# Mutating a nanobody against a Sel1 repeat family protein

The target is a Sel1 repeat family protein from Delftia.

Target sequence: MNRDKQKKAMRKRYLARINLEAACNAQDSGCLDHAIELYALAAKFGSVEAMVNLGNLYSDSRGKKRNLLAKKLYKDAYKKGCAYGATALGCQYRIEGDLNAARIWFKRALKYGDLWAGDYLVEISPPISSNSFK

Starting nanobody: QVQLVETGGGLVQPGGSLRLSCTASGFRFKFYAMTWYRQAPGKQRELVAVIGSSGSRTNYTDSVRGRFTISRDNTKNMVYLQMNSLKPEDTAVYYCNVHPPISWGQGTQVTVSS

Every structure and every binding outcome described here is computed from structure, and none has been measured in a laboratory.

1. The template is the best design so far, at first the starting nanobody; a candidate replaces it only by doing better, and otherwise its mutations are dropped. What happens when S54N in CDR2 and H99W in CDR3 are made together? Prediction: predicted affinity is far lower, and the template stays. In the template, the binder's H99 lies against target residues Y84, D114 and W116, with a side-chain hydrogen bond to D114 and a backbone one to Y120. S54 only grazes target E123. The model places neither new residue reliably. Tryptophan's extra bulk may not fit where histidine sat, but S54N could share the blame.

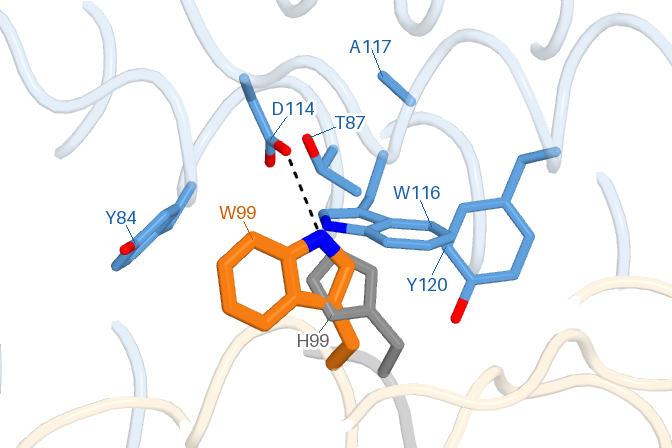
H99W, with the old side chain in gray, the new one in orange and target residues including Y84, D114, W116 and Y120 in blue. Dashes in these pictures mark polar contacts in a single prediction; the text goes by what most predictions agree on, which may be fewer bonds.

2. How does P100M, a single mutation in CDR3, compare with the template? Prediction: the candidate is expected to be a much weaker binder, so P100 is kept. This proline rests on Y84 and T87 of the target, and the methionine gets no trustworthy position there. One plausible reason is that a long, flexible side chain is a poor substitute for a compact, rigid one.

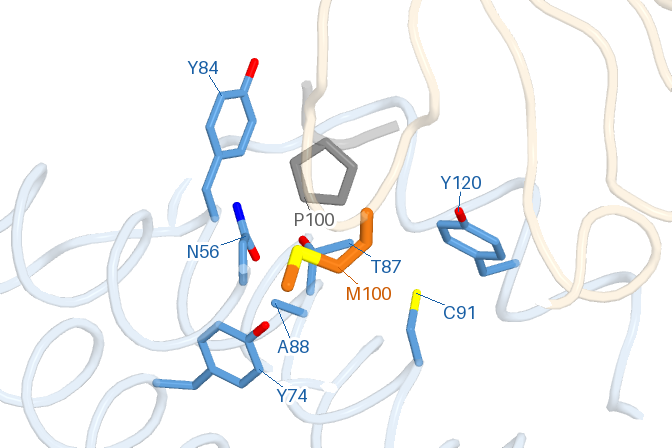
P100M, laid onto the earlier design's pose, near target residues Y84, T87 and A88.

3. Can CDR2 take V50P and S53F at once? Prediction: predicted affinity drops sharply, and neither mutation is carried forward. V50 sits against target W116, while S53 hydrogen-bonds through its side chain to R94 and E123 and through its backbone to E123. Neither replacement is placed with confidence. Phenylalanine has no side-chain group to renew the serine's hydrogen bonds, which may contribute, though V50P could matter as much.

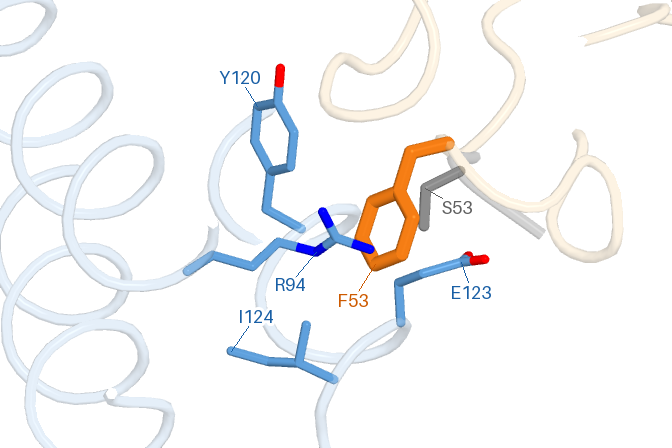
S53F, with target residues R94, Y120, E123 and I124.

4. What do S53E and S54A, neighbors in CDR2, do as a pair? Prediction: this is expected to be a far weaker binder than the template, which remains in place. S53 is the residue that hydrogen-bonds to target R94 and E123; S54 makes only marginal contact with E123. No dependable arrangement emerges for either new residue. A negative glutamate near the target's own E123 probably invites repulsion, but the pair leaves the two effects unseparated.

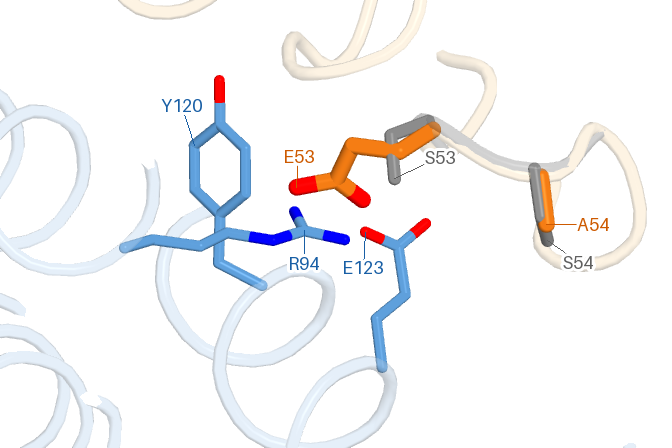
S53E and S54A, laid onto the earlier design's pose, near target residues R94, Y120 and E123.

5. What does F31Y, which adds one hydroxyl to a CDR1 ring, change? Prediction: predicted affinity is much lower, and F31 stays. Yet the listed contacts are identical before and after: the residue's backbone hydrogen-bonds to target R94, and its side chain packs against R94 and I95. The contacts therefore do not explain the size of the loss.

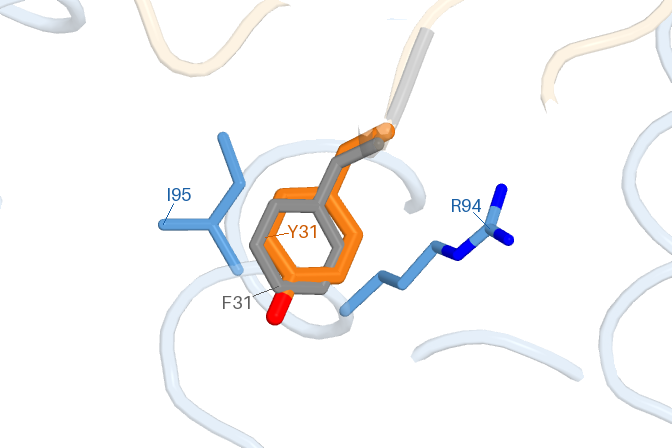
F31Y beside target residues R94 and I95.

6. What if F31H in CDR1 is combined with H99N in CDR3? Prediction: the candidate is expected to bind much more weakly, so both mutations are dropped. F31 covers target R94 and I95, and H99 reaches Y84, D114, W116 and Y120. The modelled positions of both replacements are unreliable. Asparagine is polar but lacks an aromatic ring, which may cost contact with Y84 and W116; how much F31H adds is unknown.

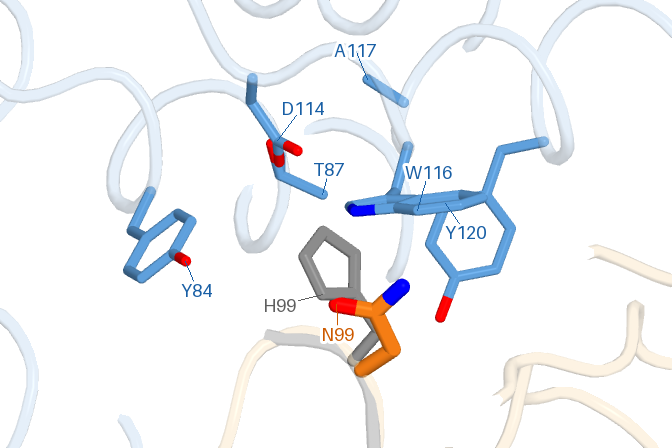
H99N, laid onto the earlier design's pose, near target residues Y84, D114, W116 and Y120.

7. Do Y32L in CDR1 and P100V in CDR3 work together? Prediction: predicted affinity falls by a wide margin, leaving the template as it was. Y32 lies on target C91 and I95, and P100 on Y84 and T87. Neither substitute settles into a position the model trusts. Both are still hydrophobic, so greasiness alone seems insufficient, but the result cannot be assigned to one site.

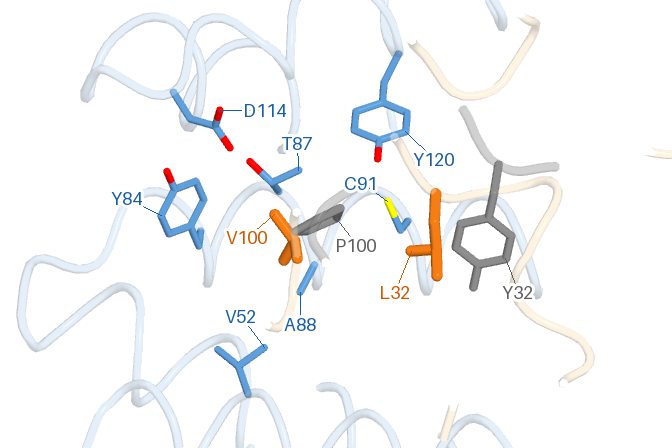
P100V and Y32L, with target residues including Y84, T87, C91 and Y120.

8. Is H99F, made alone in CDR3, a workable swap? Prediction: no, it is expected to be a much weaker binder, and H99 is retained. Histidine offers the target both a ring, against Y84 and W116, and a polar side chain that hydrogen-bonds to D114. Phenylalanine keeps a ring but cannot make that bond, a likely part of the loss. Its own placement is uncertain.

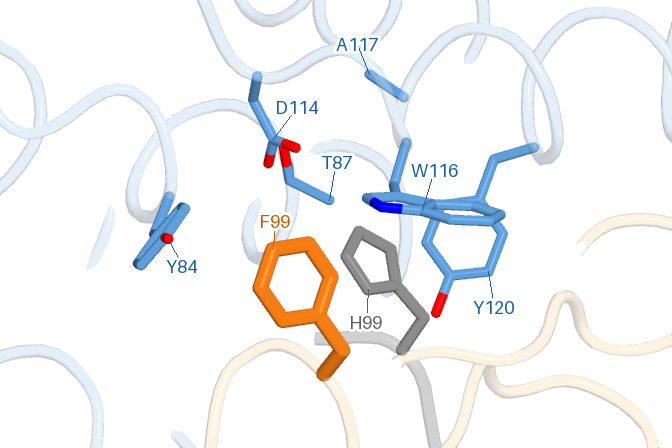
H99F, with target residues including Y84, D114, W116 and Y120.

9. How does Y32P fare on its own in CDR1? Prediction: predicted affinity is far lower, and Y32 remains. The tyrosine packs against C91 and I95 on a target helix, whereas the proline has no confident position. Losing a large aromatic side chain probably removes much of that coverage.

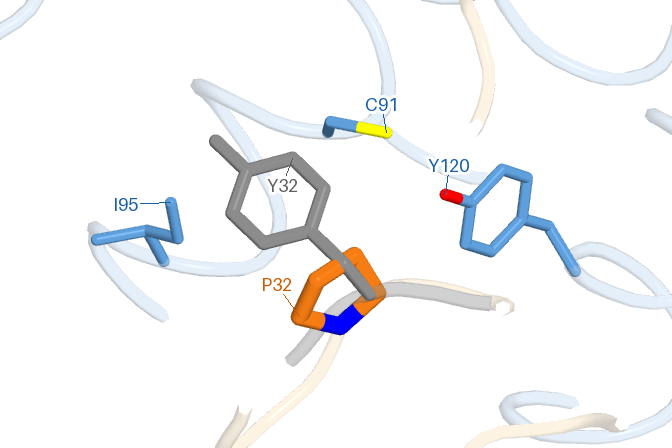
Y32P, laid onto the earlier design's pose, near target residues C91, I95 and Y120.

10. What follows from S53T in CDR2 together with I102F in CDR3? Prediction: predicted affinity is higher, and both mutations enter the template. T53 keeps side-chain and backbone hydrogen bonds to target E123 and now packs on it, though the bond to R94 goes. F102 still packs on N56, as I102 did. Elsewhere, F31 loses its backbone hydrogen bond to R94. Threonine's extra methyl, added without giving up the hydroxyl, may help, but the gain belongs to the pair.

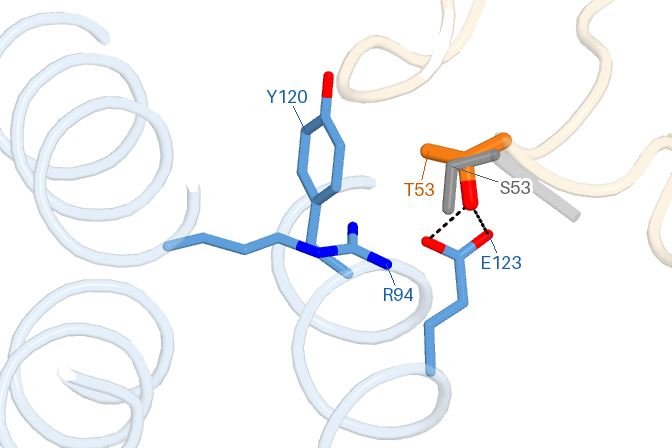
S53T beside target residues R94, Y120 and E123.

11. Can two positive charges, V50R in CDR2 and P100K in CDR3, be added to the new template? Prediction: the candidate is expected to be a much weaker binder, and neither charge is kept. R50 still packs on target W116 and gains a salt bridge with D119; K100 trades Y84 and T87 for a salt bridge with D60. Meanwhile H99 loses its hydrogen bonds to D114 and Y120, and R28 moves close to the like-charged R62. The new salt bridges apparently do not repay those losses.

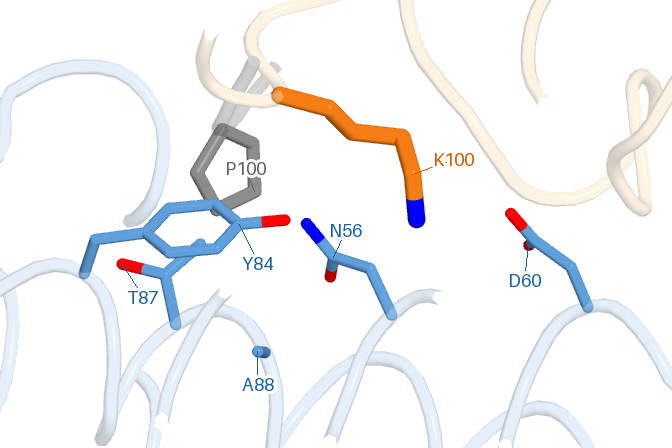
P100K, with target residues N56, D60, Y84, T87 and A88.

12. What do P100I and F102M do together in CDR3? Prediction: predicted affinity is far lower, so P100 and F102 both stay. They sit on target Y84 and T87, and on N56, respectively. The model finds no convincing position for either replacement. Flexible side chains may hold this surface less well than a rigid proline and a flat ring, but the two changes are not separated.

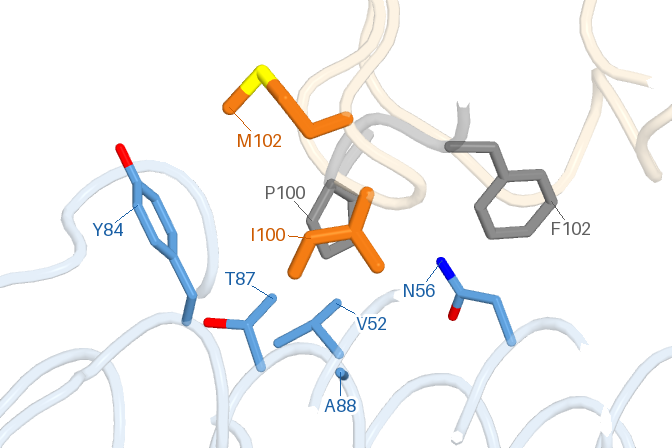
P100I and F102M, with target residues V52, N56, Y84, T87 and A88.

13. Does G52R, a large change in CDR2, suit the template? Prediction: it is expected to bind far more weakly, and G52 is kept. The glycine merely brushes target E123. An arginine could in principle attract that negative charge, but its modelled position is not reliable. Its bulk, where there was no side chain at all, is a likely problem.

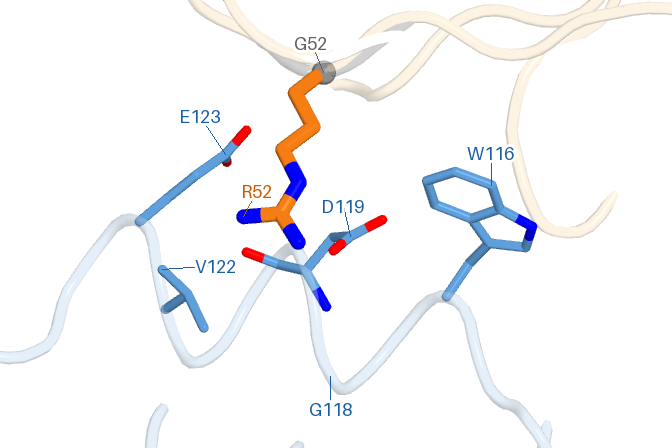
G52R, laid onto the earlier design's pose, near target residues W116, D119, V122 and E123.

14. What does P101R bring to CDR3? Prediction: predicted affinity is higher, and R101 joins the template. P101 packs on target Y84; R101 instead packs on N56 and forms a salt bridge with D60. Binder Q1 also gains a side-chain hydrogen bond to the backbone of Q27, and R28 packs on R62 despite their like charges. In exchange, H99 no longer packs on D114, nor F102 on N56. Only one residue changes, so the gain is its own, and the pairing of opposite charges is a reasonable explanation.

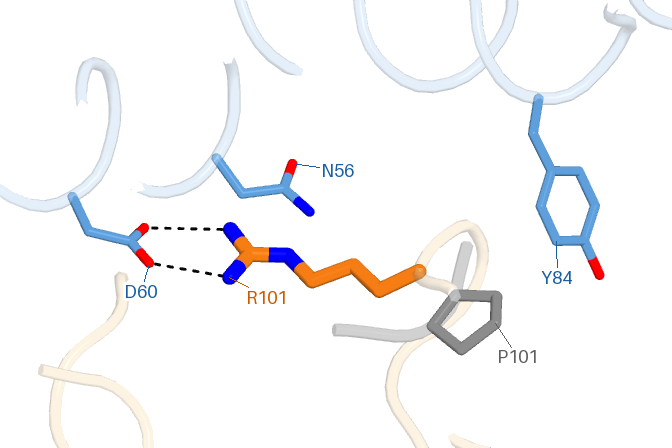
P101R, with target residues N56, D60 and Y84.

15. What if the charge at that position is reversed, with R101D? Prediction: the candidate is expected to be a much weaker binder, and R101 stays. D101 hydrogen-bonds to target N56, but the salt bridge with D60 is gone, as are Q1's bond to Q27 and R28's packing on R62. New backbone hydrogen bonds, from F31 to R94 and from T53 to D119, do not rescue it. Placing a negative charge near D60 probably hurts.

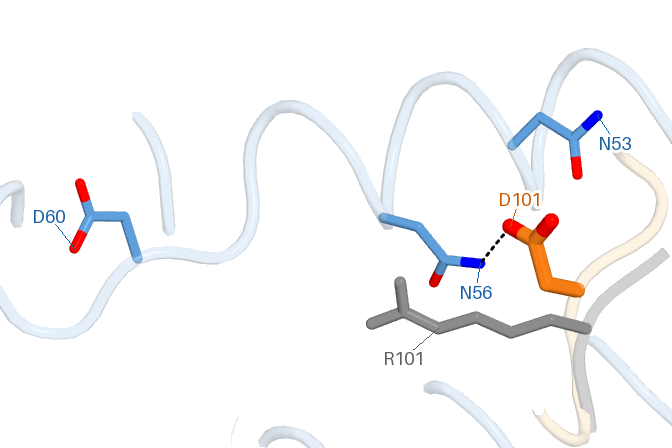
R101D, with target residues N53, N56 and D60.

16. Can F31M replace the CDR1 ring with a flexible side chain? Prediction: predicted affinity is much lower, and F31 holds its place. M31 packs on target R94 and regains a backbone hydrogen bond to it, but loses I95. R28 also leaves I95 and R62, and Q1 loses Q27, while H99 gains a hydrogen bond to Y120. The missing ring may explain the thinner hydrophobic contact.

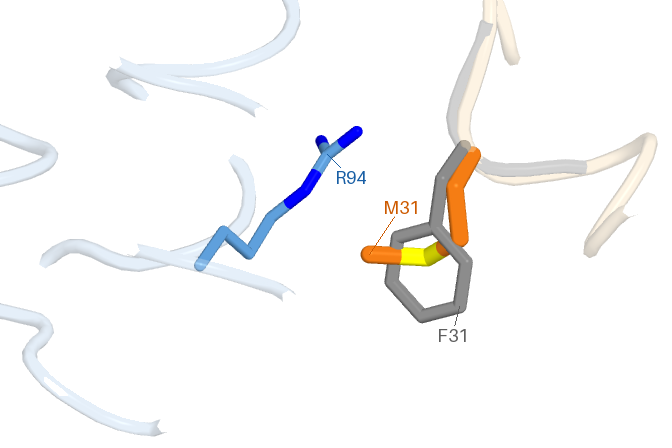
F31M, with the old binder laid onto the new pose, beside target residue R94.

17. How does R101F, an aromatic option in CDR3, compare? Prediction: it is expected to be a weaker binder, though the drop is less severe than with R101D, and R101 stays. F101 packs on target V52, N56, Y74 and A88, and F102 gains a backbone hydrogen bond to N53. Against that, the salt bridge with D60 disappears, along with Q1's bond to Q27. Greater hydrophobic contact seemingly does not make up for the lost charge pairing.

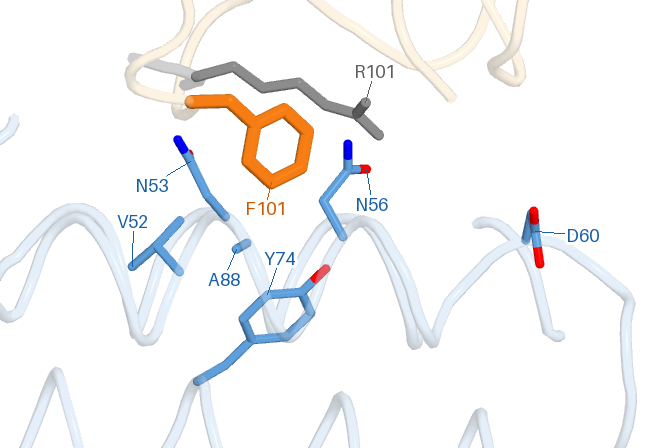
R101F, with target residues including V52, N56, D60, Y74 and A88.

18. Do F31Y in CDR1 and G52R in CDR2 work as a pair in this template? Prediction: predicted affinity is far lower, and both are dropped. F31 packs on target R94 and I95, and G52 only skims W116 and E123; neither replacement is placed dependably. Each mutation also did badly alone in an earlier template, which fits an added hydroxyl and added bulk both being unwelcome, though their shares here are unknown.

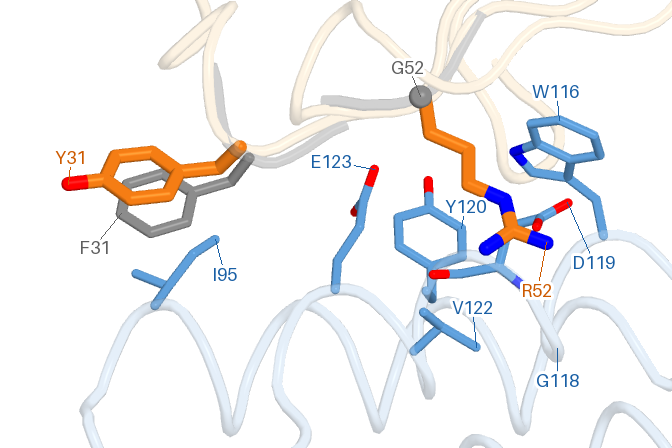
F31Y and G52R, laid onto the earlier design's pose, near target residues I95, W116, D119, Y120 and E123.

The best design is therefore the starting nanobody with S53T, P101R and I102F, and it is predicted to bind much more strongly than the start.

Final sequence: QVQLVETGGGLVQPGGSLRLSCTASGFRFKFYAMTWYRQAPGKQRELVAVIGTSGSRTNYTDSVRGRFTISRDNTKNMVYLQMNSLKPEDTAVYYCNVHPRFSWGQGTQVTVSS

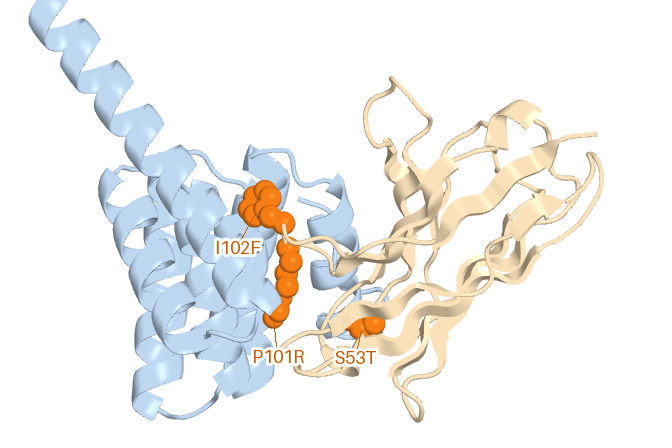
The whole final complex, with the target in pale blue, the binder in pale orange and the side chains that differ from the start as orange spheres.

What does this target want from a binder? In CDR1, the predictions favor aromatic residues: F31 over R94 and I95, where even tyrosine does badly, and Y32 over C91 and I95. In CDR2, they favor a small hydroxyl residue at 53 to hydrogen-bond with E123, and no bulk at G52. V50, against W116, was only changed alongside other residues, so its preference is less certain.

In CDR3, H99 appears to need both its ring and its polarity, facing Y84, W116 and D114. P100 is best left as a compact proline on Y84 and T87; only methionine was tested there alone. Position 101 favors a positive charge to pair with D60, with an aromatic residue second to it and a negative charge worst. Phenylalanine at 102 looks favorable, resting in the final model on E49, V52, C82 and Y84, but its benefit was never separated from that of S53T. Above all, the predictions advise against buying a new salt bridge at the expense of the contacts around H99.